A surface that mixes broad aromatic rings with small polar groups and positive charges poses an awkward problem for a binder, which must cover the nonpolar patches without stranding their polar neighbours away from water. The site considered here, on the IRC4 protein from the Terrabacteria group, was of this kind, with tryptophans, asparagines, serines and lysines spread over helices and loops.

The target sequence was: MQEYASKEAFITEIKKRANLFIKEYEDIAEKDKDVRFDEAERTPFENLAYQLGWLALIQEWERTEREGQTVEMPAPGIKWNQLGPLHEQFYADCQGKSLEEMSMLFSNAIEMTCQWIASLDDNQLFKSGGRKWAQSTSSNWPVWKWVHINSVAPFKSFRTKVRKWKKLRAAQ

The starting design, a minibinder of 74 residues, was: MRRVTLEDVLSRAPKISEEVAEKFIRVQKKLDPDFSFLDLLSALSSASEKKGLFTGQEVLLLVKFLFVFKSDEE

Predicted complex (target, then binder):
């Protein structure tokens, strides 16, 4: 596992991977956003909506707890073995948006996420117990690990899937 | 993320049968080499919901193990 030397290093890595991911969208035509190849799993639209959905959920967990309410993880009425319905909700939330609009929303979501992380002190970010929602499973993850799993890791793996999609599209 | 081995499951999650662990390893094997933790959870959810591979309880046990595995091995 990658451990970050500081909050600044973590934010830098988030921004780096987010930029690499979204840069892959610069040459994807809007007319192709819903083209599916089984080997790439998700369409360009779905891939980006997935990222937006998880970024929004992290912010919702934080907001809910800040308002004094108990967070249901990963989402209200949804358990960790029910991610299919959750992903369908992410896609539905983005219906009608262009890839360009979604790319702008993604960049804004990354900036908001990094500002939120910057607002946490080191104990809140790196030690277990910084947030009650972060301890919602038996593993007692610190906040940084939830952010890493929901943002840093998917940006890399989904970038690979977008690049695979583009290779398949070019071969048609 | 780092691939889970059969030994990882059997040594750390005794409630998970060898048959279930082997099915899980096969599901993981279909993922791209640089899969994320959430990719793995999604694959398990899909395998359970598409029927025939796992009961809901088996998936919940695997998910619980995976959260612990990810906490300890990364």
């Amino acid at each position: 596992m990658q451990e970050y030397a500081s909050k600044e290093a973590f934010i830098t890595e988030i921004k780096k991977r987010a930029n690499l991911f979204i840069k892959e969208y610069e040459d994807i035509a809007e007319k192709d956003k819903d083209v599916r190849f089984d080997e790439a799993e998700r369409t360009p639209f779905e891939n980006l909506a997935y990222q937006l959905g998880w970024l929004a959920l992290i912010q919702e967990w934080e907001r809910t707890e800040r308002e004094g309410q108990t967070v249901e993880m990963p989402a209200p009425g949804i358990k960790w073995n029910q991610l299919g319905p959750l992903h369908e909700q992410f896609y539905a939330d983005c219906q009608g948006k262009s890839l360009e609009e979604m790319s702008m929303l993604f960049s804004n979501a990354i900036e908001m996420t990094c500002q939120w992380i910057a607002s946490l002190d080191d104990n809140q970010l790196f030690k277990s117990g910084g947030r009650k929602w972060a301890q919602s499973t038996s593993s007692n993850w610190p906040v940084w690990k939830w952010v890493h799993i929901n943002s840093v890791a998917p940006f890399k793996s989904f970038r690979t899937k977008v690049r695979k999609w583009k290779k398949l599209r070019a071969a048609q | 993320m780092r691939r889970v081995t059969l030994e990882d499951v059997l040594s750390r999650a005794p409630k998970i049968s060898e048959e279930v662990a082997e099915k899980f390893i096969r599901v993981q094997k279909k993922l791209d080499p640089d899969f994320s933790f959430l990719d793995l959870l999604s694959a398990l959810s899909s395998a359970s919901e598409k029927k025939g591979l796992f009961t809901g309880q088996e998936v919940l046990l695997l998910v619980k193990f995976l959260f612990v595995f990810k906490s300890d091995e990364e």

Every structure and change in binding described here was predicted by a computational model, and none was observed experimentally. The binder met the target mainly through its third and fourth helices and the loop before the third. Each trial made a single change to the running best, initially the starting design.

The first trial, E49I, replaced a glutamate in the binder's third helix that only grazed the target's Asn81, Gln82, Gly84 and Pro85. By the model, the variant was less likely to bind. It could not be placed reliably on the target, so its contacts were unknown. A nonpolar side chain may have been ill suited to this largely polar edge of the site.

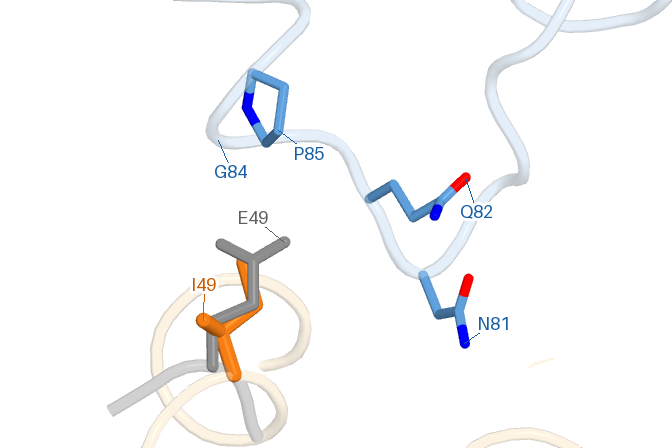
E49I laid onto the earlier pose, with the old side chain in gray, the new one in orange and the target's Asn81, Gln82, Gly84 and Pro85 in blue. Dashes in these pictures mark polar contacts in a single prediction; the text follows the consensus of the predictions, so the two can differ.

In the fourth helix, L60Q altered a leucine that rested against the target's Asn81. Predicted binding was essentially unchanged, and the leucine was kept. The glutamine made no persistent contact with the target, which suggested that the original contact had contributed little.

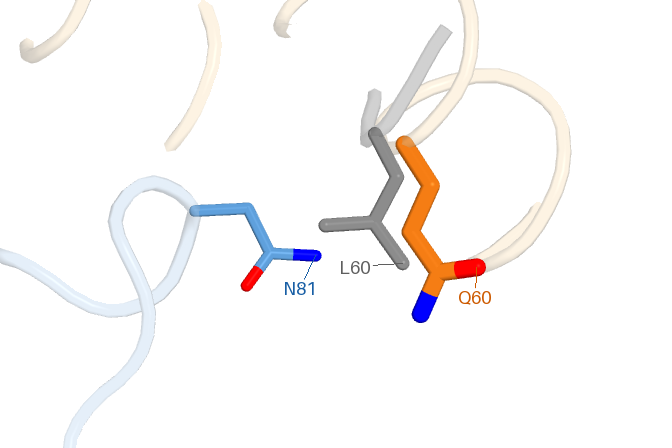
L60Q beside the target's Asn81.

Further along that helix, F67R exchanged a phenylalanine nestled among the target's Trp80, Thr137, Trp141 and Trp146. The variant underperformed in silico, and no dependable complex emerged. Arginine can stack against tryptophan, but a flexible, charged chain was probably a poor substitute for a compact ring in this hollow.

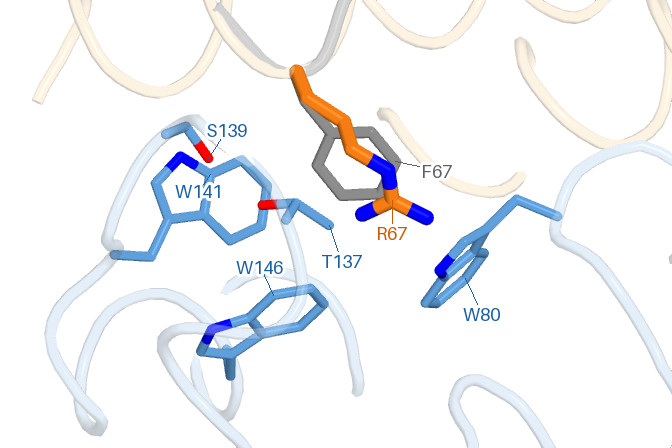
F67R laid onto the earlier pose, with the target's Trp80, Thr137, Trp141 and Trp146.

E49Q returned to the glutamate that skirted the target's Asn81, Gln82, Gly84 and Pro85, removing its charge while preserving its shape. The model rated the variant about equal to the running best, which stood. Gln49 merely brushed the target's Pro85. Elsewhere the binder gained contacts with the target's Ser139, Lys145 and Pro154, and lost some with Trp80, Asn81 and Leu83. The negative charge thus seemed dispensable when the side chain stayed polar.

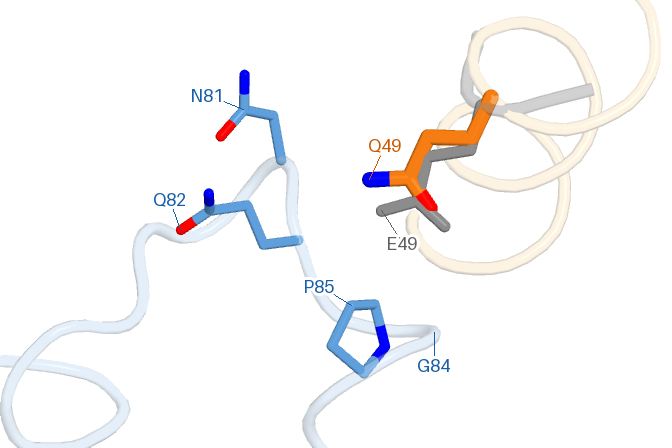
E49Q near the target's Asn81, Gln82, Gly84 and Pro85.

With F67W, a larger aromatic ring took the place of the phenylalanine lying against the target's Trp80, Thr137, Trp141 and Trp146. This design was predicted to bind more weakly, and its position on the target was uncertain. Aromatic character alone was evidently insufficient, perhaps because the indole was too bulky for the space.

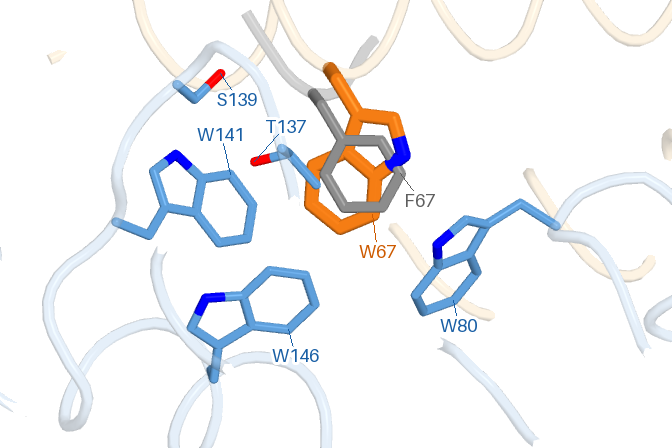
F67W among the target's Trp80, Thr137, Trp141 and Trp146.

E49M put a flexible, nonpolar chain in place of the glutamate at the fringe of the target's Asn81, Gln82, Gly84 and Pro85. Predicted binding was reduced, with no trustworthy arrangement of the two proteins. Since methionine is unbranched, the branching of isoleucine could not explain both results. A preference for polarity fitted all three substitutions, although such light contacts offered little direct evidence.

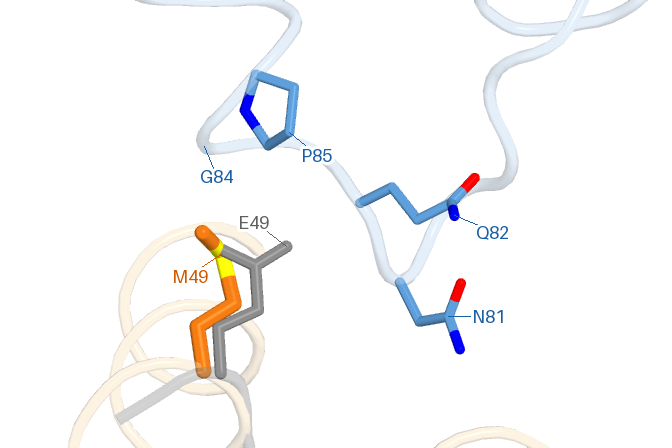
E49M laid onto the earlier pose, with the target's Asn81, Gln82, Gly84 and Pro85.

D32K reversed the charge of a binder loop residue that lay just within reach of the target's Lys161 and Lys164. The model judged binding less likely and did not settle on a complex. The likeliest explanation was electrostatic: even a loosely held aspartate is attracted to nearby lysines, whereas another lysine is repelled.

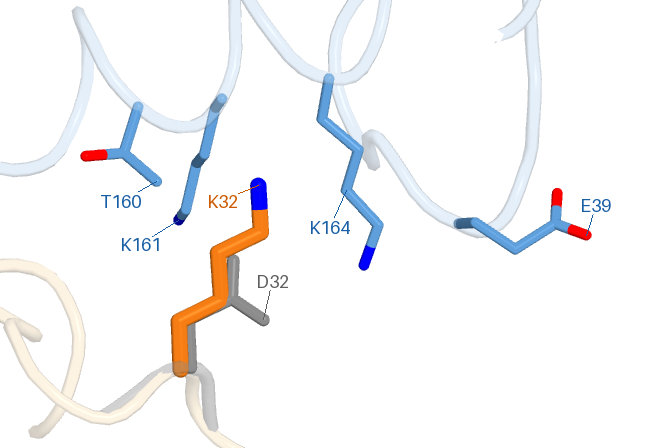
D32K laid onto the earlier pose, with the target's Glu39, Thr160, Lys161 and Lys164.

F67L kept a hydrophobic side chain against the target's Trp80, Thr137, Trp141 and Trp146 but removed the ring. In silico, it underperformed the running best. No reliable placement was found, though leucine plausibly lacked the flat face and reach with which phenylalanine had met the tryptophans.

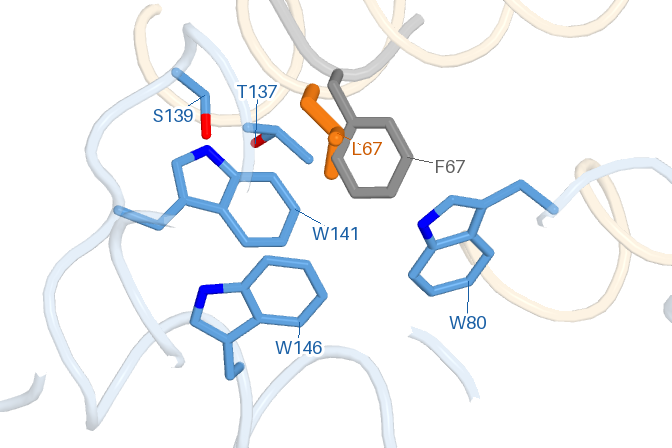
F67L among the target's Trp80, Thr137, Trp141 and Trp146.

F67A cut the same phenylalanine, with its contacts to the target's tryptophans and Thr137, back to a methyl group. Weaker binding was predicted, and the binder's location was again unresolved. Alanine is well tolerated in helices, so the loss more probably reflected an unfilled hollow than a disrupted helix.

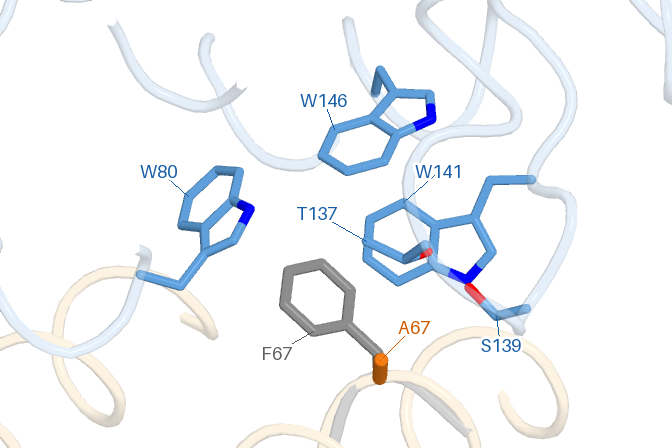
F67A laid onto the earlier pose, with the target's Trp80, Thr137, Trp141 and Trp146.

In the loop leading into the binder's third helix, S36D replaced a serine that touched the target's Ala153. Predicted binding was greatly improved, and the variant became the running best. Asp36 retained that contact, extended to the target's Pro154 and Ser157, and formed a hydrogen bond with Ser157. Meanwhile the binder's Asp39 gave up its own bond to that serine and lay near the like-charged Glu41 of the target, and the binder's Leu41 lost touch with the target's Leu83. The carboxylate probably helped by reaching further than a hydroxyl towards a lysine-bearing target helix. Aspartate also caps the starts of helices well and may have steadied the binder's own.

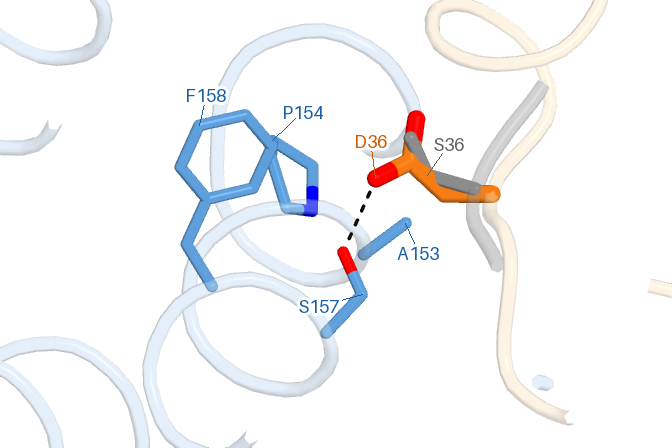
S36D beside the target's Ala153, Pro154, Ser157 and Phe158.

D39E, made on the design carrying Asp36, lengthened an acid in the third helix that formed a salt bridge with the target's Lys161 and sat close to its Glu41. The change made no appreciable difference to predicted binding and was not retained. Glu39 kept the salt bridge, lay against the target's Phe158 and Lys161, and hydrogen-bonded to its Ser157, while the binder's Ser45 lost a contact with the target's Leu83. Either acid could apparently satisfy the flexible lysine.

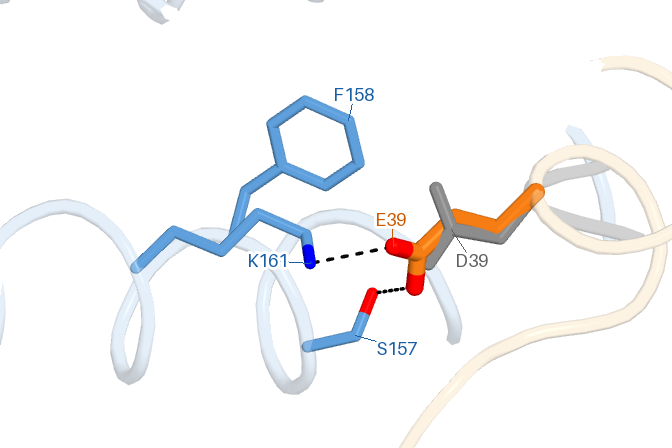
D39E with the target's Ser157, Phe158 and Lys161.

V59S placed a small hydroxyl-bearing residue in the fourth helix, where valine had leaned on the target's Asn81. The variant was predicted to bind more tightly and took over as the running best, now with both S36D and V59S. Ser59 formed a hydrogen bond with Asn81, offering the amide a partner that valine's methyl groups could not. The binder's Ser45, Leu60 and Val63 also gained contacts with the target's Gln82, Lys79 and Asn81, respectively, and the binder's Asp39 no longer approached the target's Glu41. A smaller, polar side chain may have let this target loop settle closer.

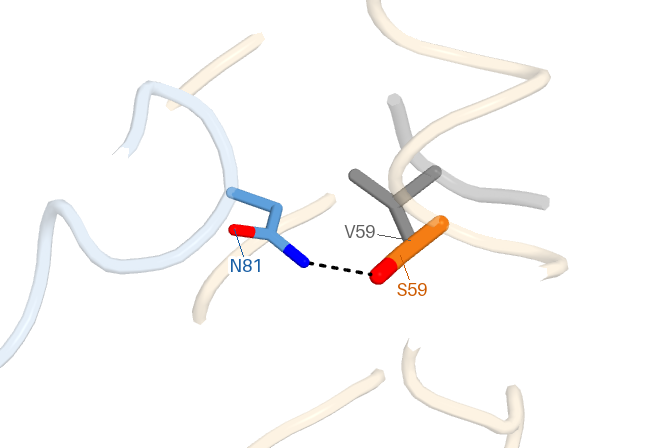
V59S beside the target's Asn81.

At the binder's C terminus, E74D shortened a glutamate that touched the target's Met1. The model found the variant about as likely to bind as before, and it was not carried forward. Asp74 stayed against Met1, added a hydrogen bond between their backbones and formed a salt bridge with the target's Lys145. Such bonds may have been worth little at an exposed, mobile chain end, where water competes for them.

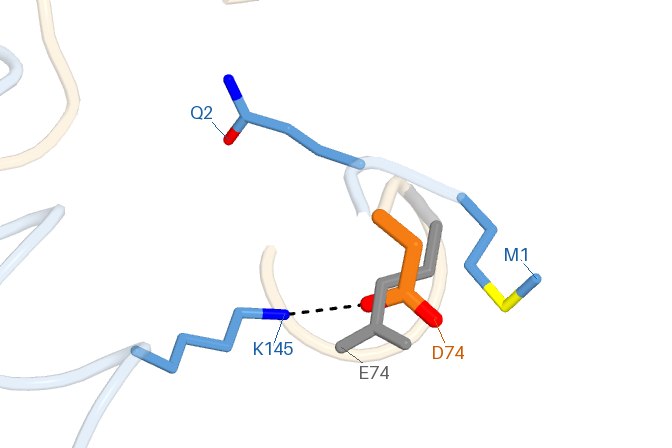
E74D with the target's Met1, Gln2 and Lys145.

S71G removed a hydroxyl in the fourth helix that hydrogen-bonded to the target's Ser139 and Trp141. Predicted binding held roughly level, so the running best kept its serine. The backbone of Gly71 bonded to the target's Lys145 and that of the binder's Phe67 to the target's Trp141, while the binder's Lys70 drew away from the target's Ile149. The new backbone bonds may have offset what was lost.

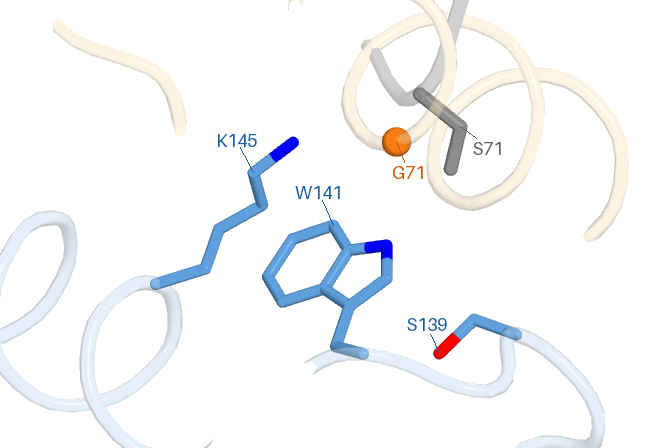
S71G with the target's Ser139, Trp141 and Lys145.

D39E was then tried in the presence of Ser59, where the binder's aspartate still paired with the target's Lys161. In silico, the variant neither outperformed nor underperformed the running best, and the aspartate remained. Glu39 preserved the salt bridge and lay along the target's Phe158 and Lys161, this time without a bond to Ser157. In both backgrounds, the length of the acid seemed to matter little.

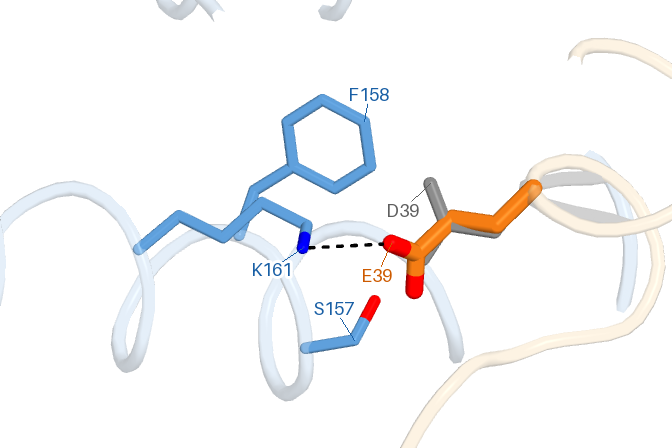
D39E in the Ser59 design, with the target's Ser157, Phe158 and Lys161.

F37S substituted serine for a phenylalanine in the third helix that covered the target's Trp141 and Ile149. By the model, the variant was far less likely to bind. Ser37 scarcely reached Ile149 and made no contact with Trp141. The binder's Asp36 also lost its close fit against the target's Ser157, and its Asp39 lost the salt bridge to the target's Lys161. The ring therefore seemed both to bury a nonpolar patch and to hold the neighbouring acids in position.

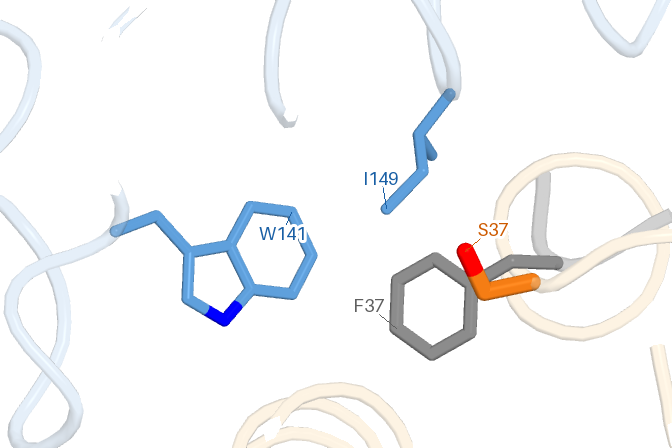
F37S beside the target's Trp141 and Ile149.

F67Q introduced a neutral amide in place of the ring that contacted the target's Trp80, Thr137, Trp141 and Trp146, at a position whose backbone bonded to the target's Ser139. Predicted binding was sharply reduced. Gln67 still met Thr137 and Trp141, and its backbone bonded to Trp141, but it no longer reached Trp80 or Trp146. Although the binder's Leu41 regained the target's Leu83, its Asp34 and Asp36 lost contact with the target's Thr160 and Pro154, respectively. Together with the other substitutions here, this suggested that the hollow favoured the particular size and flatness of a phenyl ring.

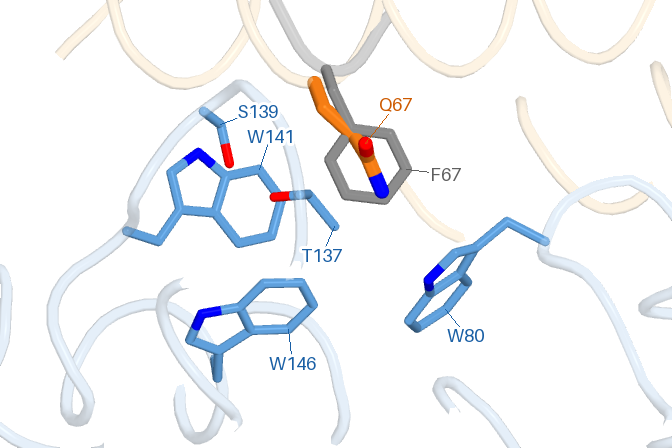
F67Q among the target's Trp80, Thr137, Trp141 and Trp146.

The best design overall carried S36D and V59S. It was predicted to bind far more tightly than the starting design, and its interface was modelled with confidence.

Its sequence was: MRRVTLEDVLSRAPKISEEVAEKFIRVQKKLDPDFDFLDLLSALSSASEKKGLFTGQESLLLVKFLFVFKSDEE

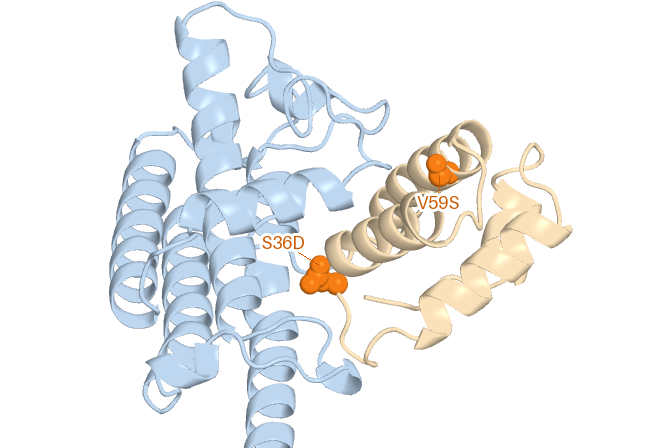
The final complex, with the target in pale blue, the binder in pale orange and the side chains that differ from the start as orange spheres.

Taken together, the predictions favoured a binder anchored by two phenylalanines: Phe67 among the target's Trp80, Trp141 and Trp146, and Phe37 over its Trp141 and Ile149. The binder's Leu38, Leu41 and Val63 extended this nonpolar surface, although they were never varied. Beside it, the model favoured acids facing the target helix that bears Ser157, Lys161 and Lys164, with aspartate at binder position 36, an acid of either length at 39, and Asp32, which formed salt bridges with both lysines in the final complex. Towards the target's Asn81 and Gln82, it favoured a small hydrogen-bonding side chain at binder position 59 and a polar one at 49. Binder positions 60, 71 and 74 tolerated the single alternative tried at each, and extra contacts at the periphery did not in themselves improve predicted binding. The changes to avoid, by these predictions, were any of the tested replacements of either phenylalanine, a nonpolar residue at position 49, and a positive charge at position 32 facing the target's lysines.